How does an antibody grip a helical surface where charged side chains sit among greasy and aromatic ones? It must cover the nonpolar patches while finding partners for the polar groups it buries. That is the problem posed by Stage III sporulation protein D from Clostridia.

Target: MKEYICNRVIDSARFVIDSGCTVREAAAHFNISKSTVHTDLTKRLYSIDLSLYHEVRIILEKNLAERHIRGGESTKNKYLN

Starting antibody Fv: VH: QVQLVQSGAEVKKPGSSVKVSCKASGGTSSTYIISWVRQAPGQGLEWMGWIDLFFGPTNYAQKFQGRVIITADESSNTAYMELNSLKSEDTAVYYCAKIEILLDKETRRFVGLVIDIWGQGTMVTVSS VL: DIVLTQTPLSLPVSLGDQASISCRSSQSLLSSNGYNALHWYLQKPGQSPKLLIYKASDRASGVPDRFSGSGSGTDFTLKISRVEAEDLGVYFCSQLSVNDPITFGAGTKLELK

Predicted complex (target, then binder):
Amino acid sequence: MKEYICNRVIDSARFVIDSGCTVREAAAHFNISKSTVHTDLTKRLYSIDLSLYHEVRIILEKNLAERHIRGGESTKNKYLN
Amino acid sequence: QVQLVQSGAEVKKPGSSVKVSCKASGGTSSTYIISWVRQAPGQGLEWMGWIDLFFGPTNYAQKFQGRVIITADESSNTAYMELNSLKSEDTAVYYCAKIEILLDKETRRFVGLVIDIWGQGTMVTVSS
Amino acid sequence: DIVLTQTPLSLPVSLGDQASISCRSSQSLLSSNGYNALHWYLQKPGQSPKLLIYKASDRASGVPDRFSGSGSGTDFTLKISRVEAEDLGVYFCSQLSVNDPITFGAGTKLELK
Repeated sequence: MKEYICNRVIDSARFVIDSGCTVREAAAHFNISKSTVHTDLTKRLYSIDLSLYHEVRIILEKNLAERHIRGGESTKNKYLN
Repeated sequence: QVQLVQSGAEVKKPGSSVKVSCKASGGTSSTYIISWVRQAPGQGLEWMGWIDLFFGPTNYAQKFQGRVIITADESSNTAYMELNSLKSEDTAVYYCAKIEILLDKETRRFVGLVIDIWGQGTMVTVSS
Repeated sequence: DIVLTQTPLSLPVSLGDQASISCRSSQSLLSSNGYNALHWYLQKPGQSPKLLIYKASDRASGVPDRFSGSGSGTDFTLKISRVEAEDLGVYFCSQLSVNDPITFGAGTKLELK
């Protein structure tokens, strides 16, 4: 994996961890596609840093659950607490 | 409470394949990290690999690389483990198990992983 | 792979005895954030393993306080202060270090004399 891709992935991961933002918000921040950020954080990060991978996973899972709750359906009380 | 329910026991001939299912239900989350672990009769536990049902990546133990395929159906919260080219040494109980992500209580940062819930096990017997 | 060495492999006891089981790791299990990636399980005959202790010393929900875990780095101990009949079975240590394959100790069979 090329160094600039590793750096982009780590920068995106740290930004999501520090801000709690969505994939879409991270994509906007870095001016790259949503699909690139998603692949970076769900596939590439797994190969680069598993600790960051698990931290990002927690945030993205939480963001998805909160979106569903605000959309009128509450199914994930355990993992939100 | 989360429960992991596995498919039933199987008897297989050498050279064939087996596919074991593991359905996660209950609890407050519909997405899990599922690990596969086997135990030969009278023996210890041997990790085979895991799959992240939320993101999709897999990780395989080197011993099983090329023979094991771990897949998932996210819509049904079901993981599958397929073991190919079966040998008598593959006779074992196959467990699926849920990996829980551990957080620091104050910072909410990732601190580690633990297997917290195990399926009931699936006996696979390989004999001629 | 990280090797976990359990001693003893068999531990005959009488009910009411104190029991002590050792798990030694070929590499330190202490993460940079100060947590040990070492866990203990009990497997009773014909059953799946059940979590007893995680992060070396934290008891899982519903685990009696006669079970205690201690140690850090490479040397870990599980103690049972007063063995009861329901405690009989095989005890496994396990490590789930983030960057390493999951491994288990060979097990310690706690059995009546």

Numbering is sequential along each chain. Antibody residues carry HC or LC, for heavy or light chain, and unlabelled residues belong to the target. Nothing here is measured: every structure is predicted, and every outcome is a computed judgment of the interface. Each mutant is built on and compared with the reference, the best design so far, beginning with the starting antibody.

## Mutant 1

Problem: HC Ile33 rests against Arg57, and LC Asn99 grazes Leu50. What happens when HC I33V and LC N99G shorten both?

Solution: The mutant scores below the reference and is dropped. No reliable pose emerges, so we cannot tell whether lost contact or glycine's flexibility matters.

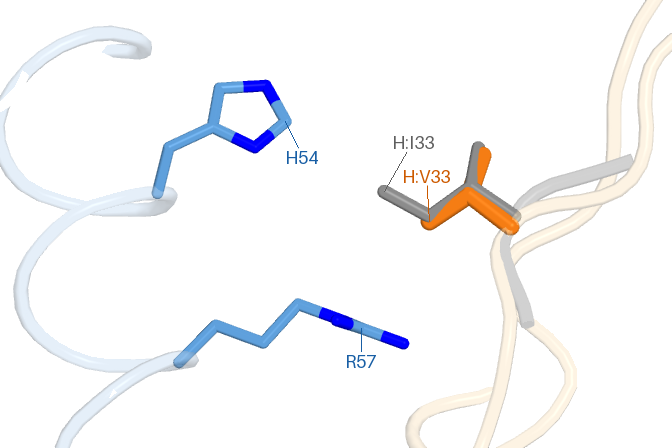
HC I33V near His54 and Arg57, with the old side chain gray, the new one orange and target residues blue. These views use one predicted model apiece and draw its polar contacts as dashes; the discussion ignores those that don't recur across predictions.

## Mutant 2

Problem: HC Ser29, in CDR-H1, has no consistent contact with the target. Does adding a charge through HC S29D matter?

Solution: It scores level with the reference, which stays. The aspartate finds no lasting partner either, probably leaving its charge in solvent.

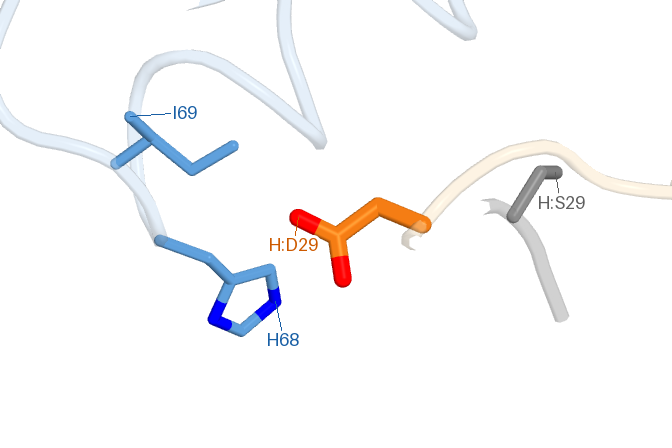
HC S29D near His68 and Ile69, with the old binder laid onto the new pose.

## Mutant 3

Problem: In CDR-H2, HC Asp52 forms a salt bridge with Arg57 and a hydrogen bond to Tyr53. HC Phe54 lies against Arg57, Leu60, Glu61 and Leu64. What if HC D52Y and HC F54E swap the places of acid and ring?

Solution: This pair scores below the reference and is discarded. The pose is uncertain. Removing the salt bridge could hurt, as could placing an acid near Glu61 and the leucines.

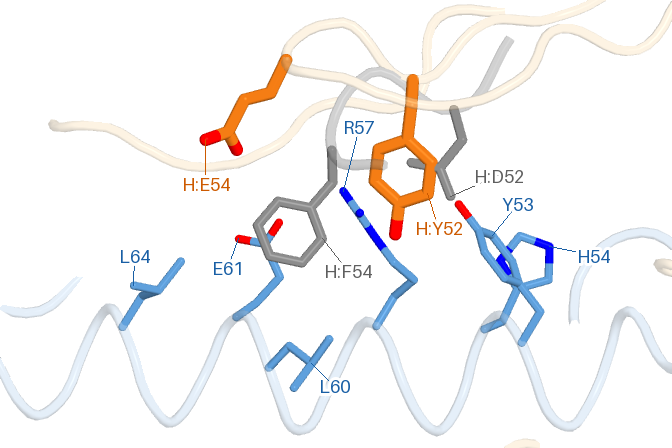
HC D52Y and HC F54E beside Tyr53, Arg57, Leu60, Glu61 and Leu64.

## Mutant 4

Problem: Neither HC Ser30 nor HC Arg108 steadily touches the target. What do HC S30E and HC R108L do?

Solution: The mutant ties with the reference and is not kept. HC Glu30 brushes Glu61, HC Leu108 stays uninvolved, and HC Thr31 gains a hydrogen bond to Arg57. Both mutated sites seem peripheral.

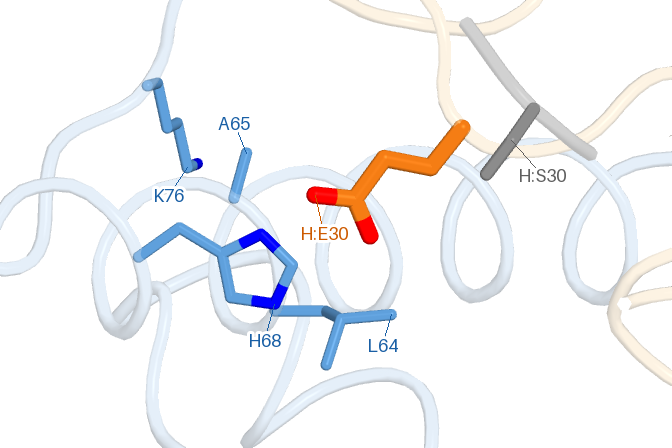
HC S30E near Leu64, Ala65, His68 and Lys76.

## Mutant 5

Problem: HC D52E keeps the charge that pairs with Arg57 but adds a methylene to the side chain bonded to Tyr53. Are the two acids interchangeable?

Solution: Glutamate scores below aspartate, so the reference stands. The complex can no longer be placed with confidence. Charge alone appears insufficient, perhaps because a longer arm cannot position its carboxylate for both partners.

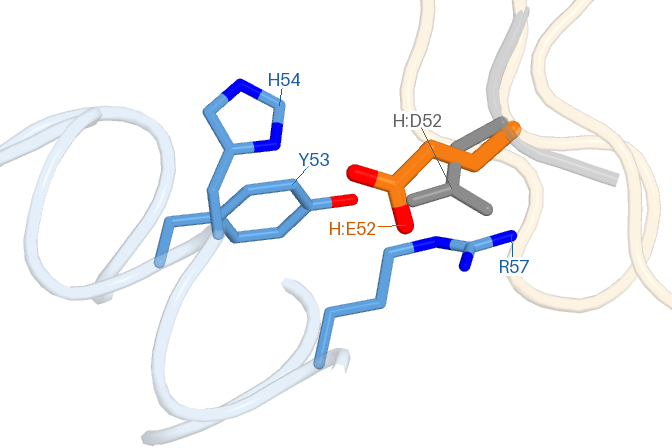
HC D52E beside Tyr53, His54 and Arg57, with the mutant laid onto the earlier design's pose.

## Mutant 6

Problem: HC Gly56 skims Lys43, and HC Arg109 forms a salt bridge with Asp18. What follows from HC G56N and the charge reversal HC R109E?

Solution: It scores about even with the reference and is set aside. Neither new residue holds a contact. The pose shifts, HC Phe110 reaches Ile58, and HC Asn59 loses its hydrogen bond to Tyr46. The bridge to Asp18 looks dispensable.

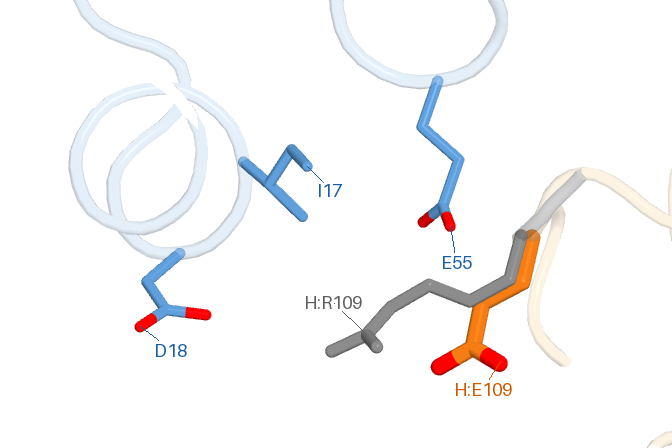
HC R109E near Ile17, Asp18 and Glu55.

## Mutant 7

Problem: HC Ile33 touches Arg57, while HC Ile101 in CDR-H3 meets Ile58. How do two acids, HC I33D and HC I101D, fare here?

Solution: They score below the reference and are not retained. No trustworthy pose is available to explain why, but burying carboxylates in place of hydrocarbon is generally costly, even with an arginine nearby.

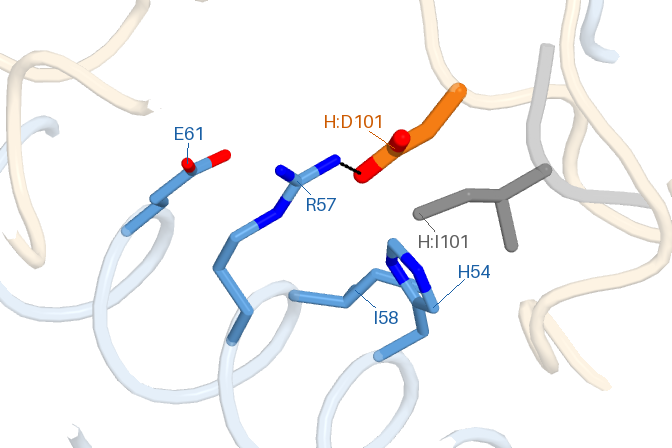
HC I101D near His54, Arg57, Ile58 and Glu61.

## Mutant 8

Problem: HC Tyr32 grazes Arg57. HC Phe110 covers Ser51, His54 and Glu55, and makes a backbone hydrogen bond to Glu55. What happens when HC Y32E and HC F110I remove both rings?

Solution: The score is essentially unchanged, and so is the reference. HC Ile110 keeps the same contacts, and HC Glu32 still only brushes Arg57. HC Thr31 gains a backbone bond to Arg57, and LC Val98 reaches Ser51. Neither ring seems essential in this setting.

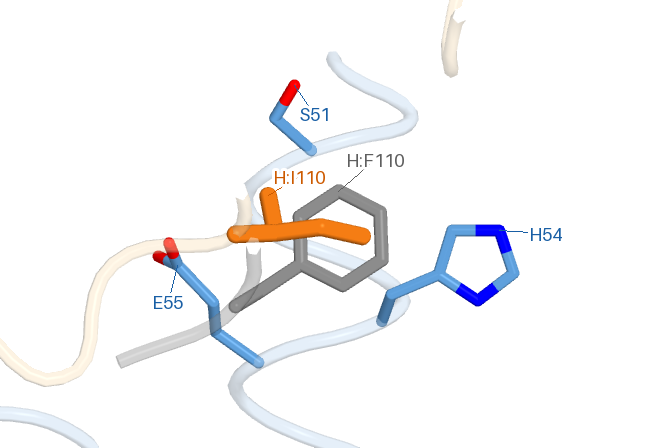
HC F110I beside Ser51, His54 and Glu55.

## Mutant 9

Problem: HC Pro57 sits against Tyr46 and Tyr53, and HC Ile101 against Ile58. What do a polar amide and a large ring, HC P57N and HC I101W, bring?

Solution: The mutant scores far above the reference and replaces it. HC Asn57 stays against Tyr46 and hydrogen-bonds to Tyr53 and the Thr42 backbone, which proline cannot do. HC Trp101 spreads across His54, Arg57 and Ile58 and hydrogen-bonds to His54.

Nearby, HC Phe110 takes over from HC Leu103 at Ile58, and LC Val98 reaches Ser51. HC Phe54 leaves Leu60, and HC Asn59 loses its bond to Tyr46. Both new residues combine packing with polar bonding, a plausible source of the gain, though neither can be credited alone.

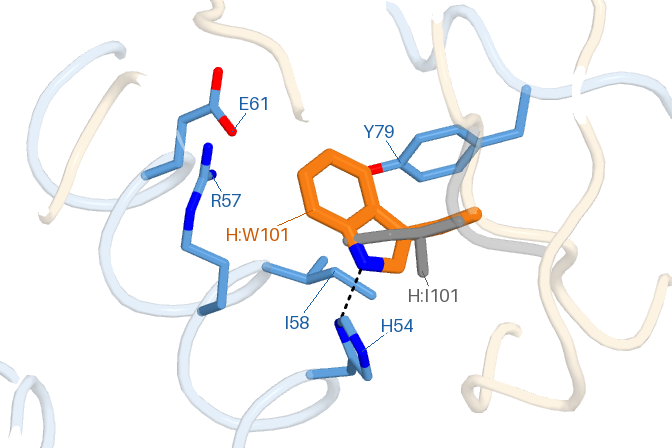
HC I101W beside His54, Arg57, Ile58 and Glu61.

## Mutant 10

Problem: HC Tyr32 lightly touches Arg57, and HC Phe54 now contacts Arg57, Glu61 and Leu64. What comes of trimming both with HC Y32F and HC F54L?

Solution: The pair scores above the reference, and both mutations are carried forward. HC Phe32 still grazes Arg57, while HC Leu54 meets Arg57 and Leu64. HC Thr31 loses a backbone bond to Glu61, and HC Phe55 slips off Tyr53. These contacts do not explain the gain.

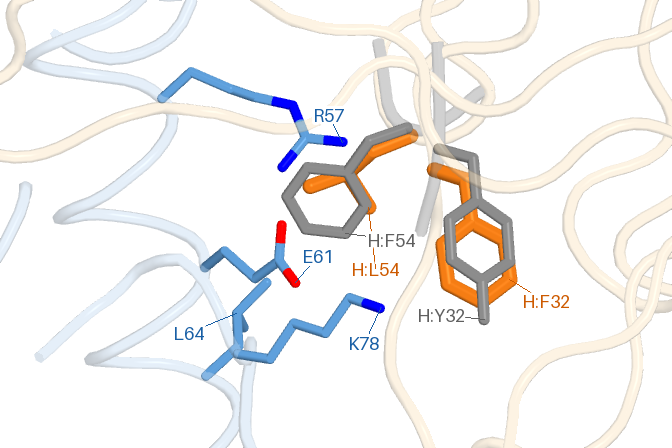
HC F54L and HC Y32F near Arg57, Glu61 and Leu64.

## Mutant 11

Problem: LC Asp100, in CDR-L3, has no steady partner on the target. Does LC D100Y make a difference?

Solution: Tyrosine scores above aspartate, and this mutant becomes the reference. The ring settles against Leu50. HC Asn59 again touches and hydrogen-bonds to Tyr46, while HC Thr58 gives up a backbone bond to that residue. An aromatic face probably covers the leucine better than a carboxylate can.

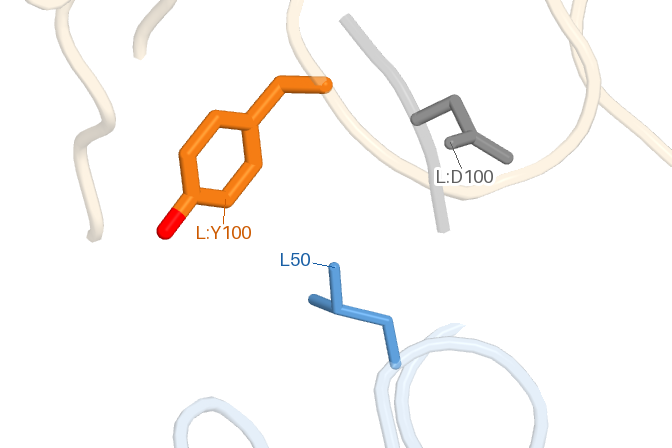
LC D100Y beside Leu50.

## Mutant 12

Problem: In this reference, HC Arg109 forms its salt bridge with Glu55. Can lysine stand in, through HC R109K?

Solution: The two score alike, and arginine stays. Lysine makes no lasting contact, so the bridge apparently adds little, as is common for exposed ion pairs.

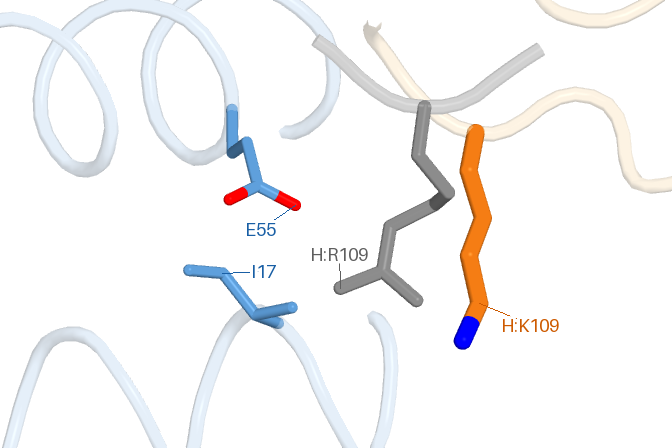
HC R109K near Ile17 and Glu55.

## Mutant 13

Problem: HC Thr31 currently makes backbone hydrogen bonds to Arg57 and Glu61. HC Asn57 touches Tyr46 and bonds to Thr42 and Tyr53. What do HC T31I and HC N57S change?

Solution: Together they score below the reference and are left behind. HC Ile31 preserves the backbone bonds. HC Ser57 still touches Tyr46 but loses both hydrogen bonds, so its shorter reach is the likelier cause, although it is not tested alone.

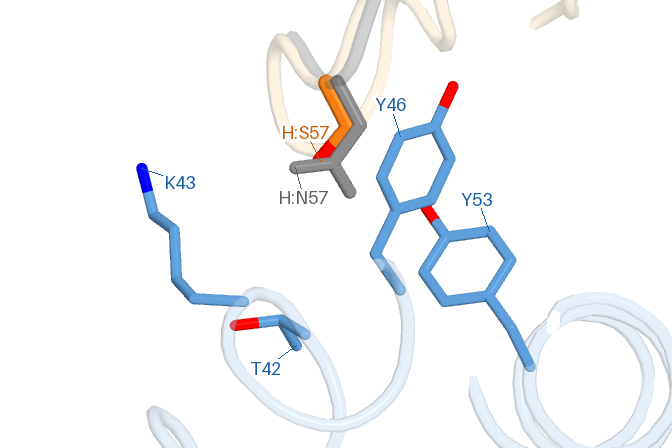
HC N57S among Thr42, Lys43, Tyr46 and Tyr53.

## Mutant 14

Problem: HC Leu54 now lies against Arg57 and Glu61, and HC Leu113 against His54. What is the effect of HC L54M with HC L113N?

Solution: The result scores below the reference, which holds. HC Met54 keeps the same partners, but HC Asn113 only skims His54. LC Tyr100 leaves Leu50, and HC Thr58 displaces HC Asn59 as a partner of Tyr46. Reduced nonpolar cover at His54 may loosen this region, though either mutation could contribute.

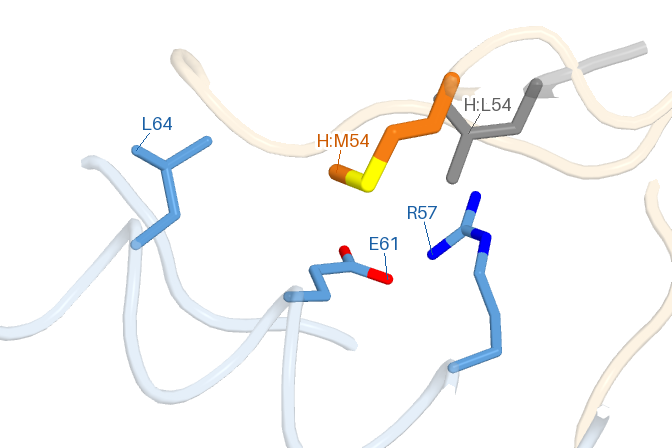
HC L54M beside Arg57, Glu61 and Leu64.

## Mutant 15

Problem: HC Asp52 still engages Tyr53 and Arg57. HC D52S offers a small hydrogen-bonding group without a charge. Is that enough?

Solution: Serine scores far below the reference and is rejected, with no dependable pose. Taken with the glutamate result, this suggests that the site needs both aspartate's charge and its length.

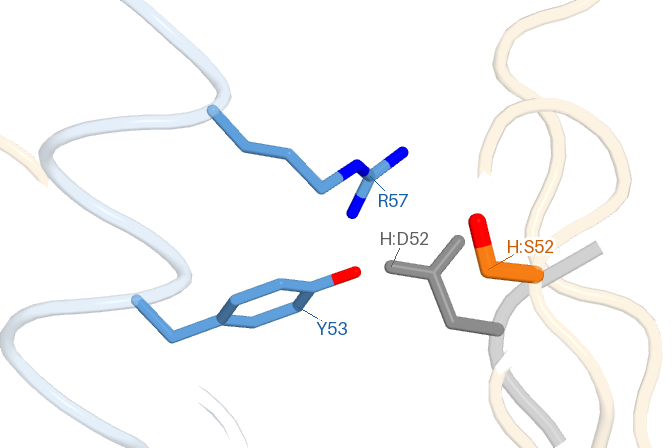
HC D52S beside Tyr53 and Arg57.

## Mutant 16

Problem: LC Asn99 makes only a glancing contact with Leu50. How does the hydrophobic substitution LC N99V fare?

Solution: It scores below the reference, so asparagine remains. Valine makes no steady contact, and HC Thr58 gains a backbone bond to Tyr46. The contacts offer little explanation. Asparagine may support the loop's shape, which would also fit the earlier glycine mutant.

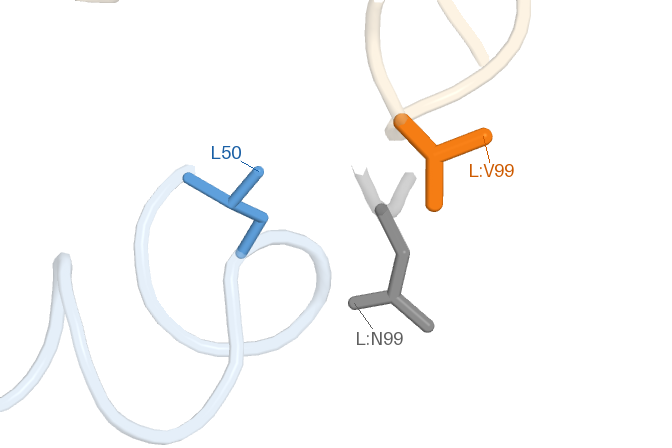
LC N99V near Leu50.

## Mutant 17

Problem: HC Ile33 now just brushes His54, while HC Phe110 covers His54, Glu55 and Ile58. What do HC I33P and HC F110M do?

Solution: This mutant scores far below the reference and is abandoned. HC Pro33 has no steady contact, and HC Met110 loses Ile58 while gaining a backbone bond to Glu55. HC Trp50 and HC Asn59 lose their hydrogen bonds to Tyr46, with HC Trp50 instead leaning on Tyr46 and His54. Proline may distort the backbone near these residues, but the methionine cannot be ruled out.

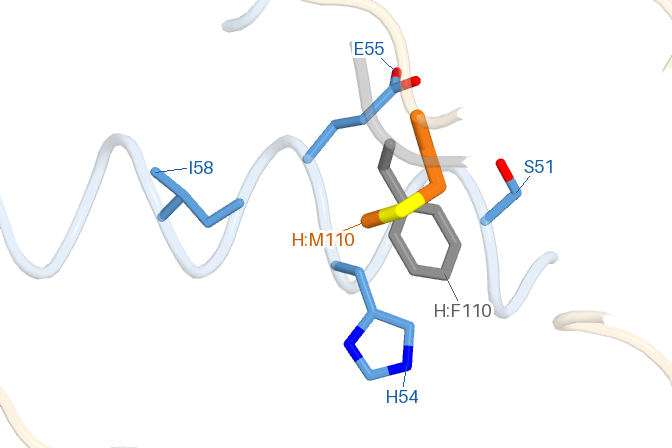
HC F110M beside Ser51, His54, Glu55 and Ile58.

## What the target asks of a binder

The best design overall is mutant 11, carrying HC Y32F, HC F54L, HC P57N, HC I101W and LC D100Y. It scores far above the starting antibody, and its interface is predicted with confidence.

Final design: VH: QVQLVQSGAEVKKPGSSVKVSCKASGGTSSTFIISWVRQAPGQGLEWMGWIDLLFGNTNYAQKFQGRVIITADESSNTAYMELNSLKSEDTAVYYCAKIEWLLDKETRRFVGLVIDIWGQGTMVTVSS VL: DIVLTQTPLSLPVSLGDQASISCRSSQSLLSSNGYNALHWYLQKPGQSPKLLIYKASDRASGVPDRFSGSGSGTDFTLKISRVEAEDLGVYFCSQLSVNYPITFGAGTKLELK

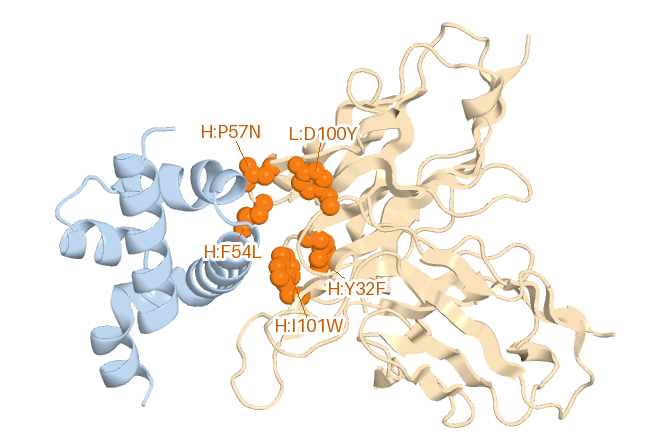
The final complex, with the target pale blue, the binder pale orange and side chains that differ from the start as orange spheres.

The predictions favor a short acid, HC Asp52, paired with Arg57 and Tyr53, and surrounded by nonpolar side chains: HC Leu54 against Arg57 and Glu61, and HC Phe55 against Thr42, Arg57 and Leu60. They also favor, as a pair, the amide of HC Asn57 bonded to Thr42 and Tyr53 and the large ring of HC Trp101 over His54, Arg57 and Ile58.

Hydrophobic HC Phe110 and HC Leu113 add cover at His54, and HC Trp50 and HC Asn59 supply hydrogen bonds to Tyr46. At Leu50, the predictions prefer aromatic LC Tyr100 alongside LC Val98.

They argue against lengthening or neutralizing HC Asp52 and against replacing LC Asn99. Less certainly, since these mutations come in pairs, they disfavor changing HC Ile33, shortening HC Asn57, and putting acids at HC 54 or HC 101 or a polar residue at HC 113. Charge changes at the rim, including loss of the HC Arg109 salt bridge, make little predicted difference.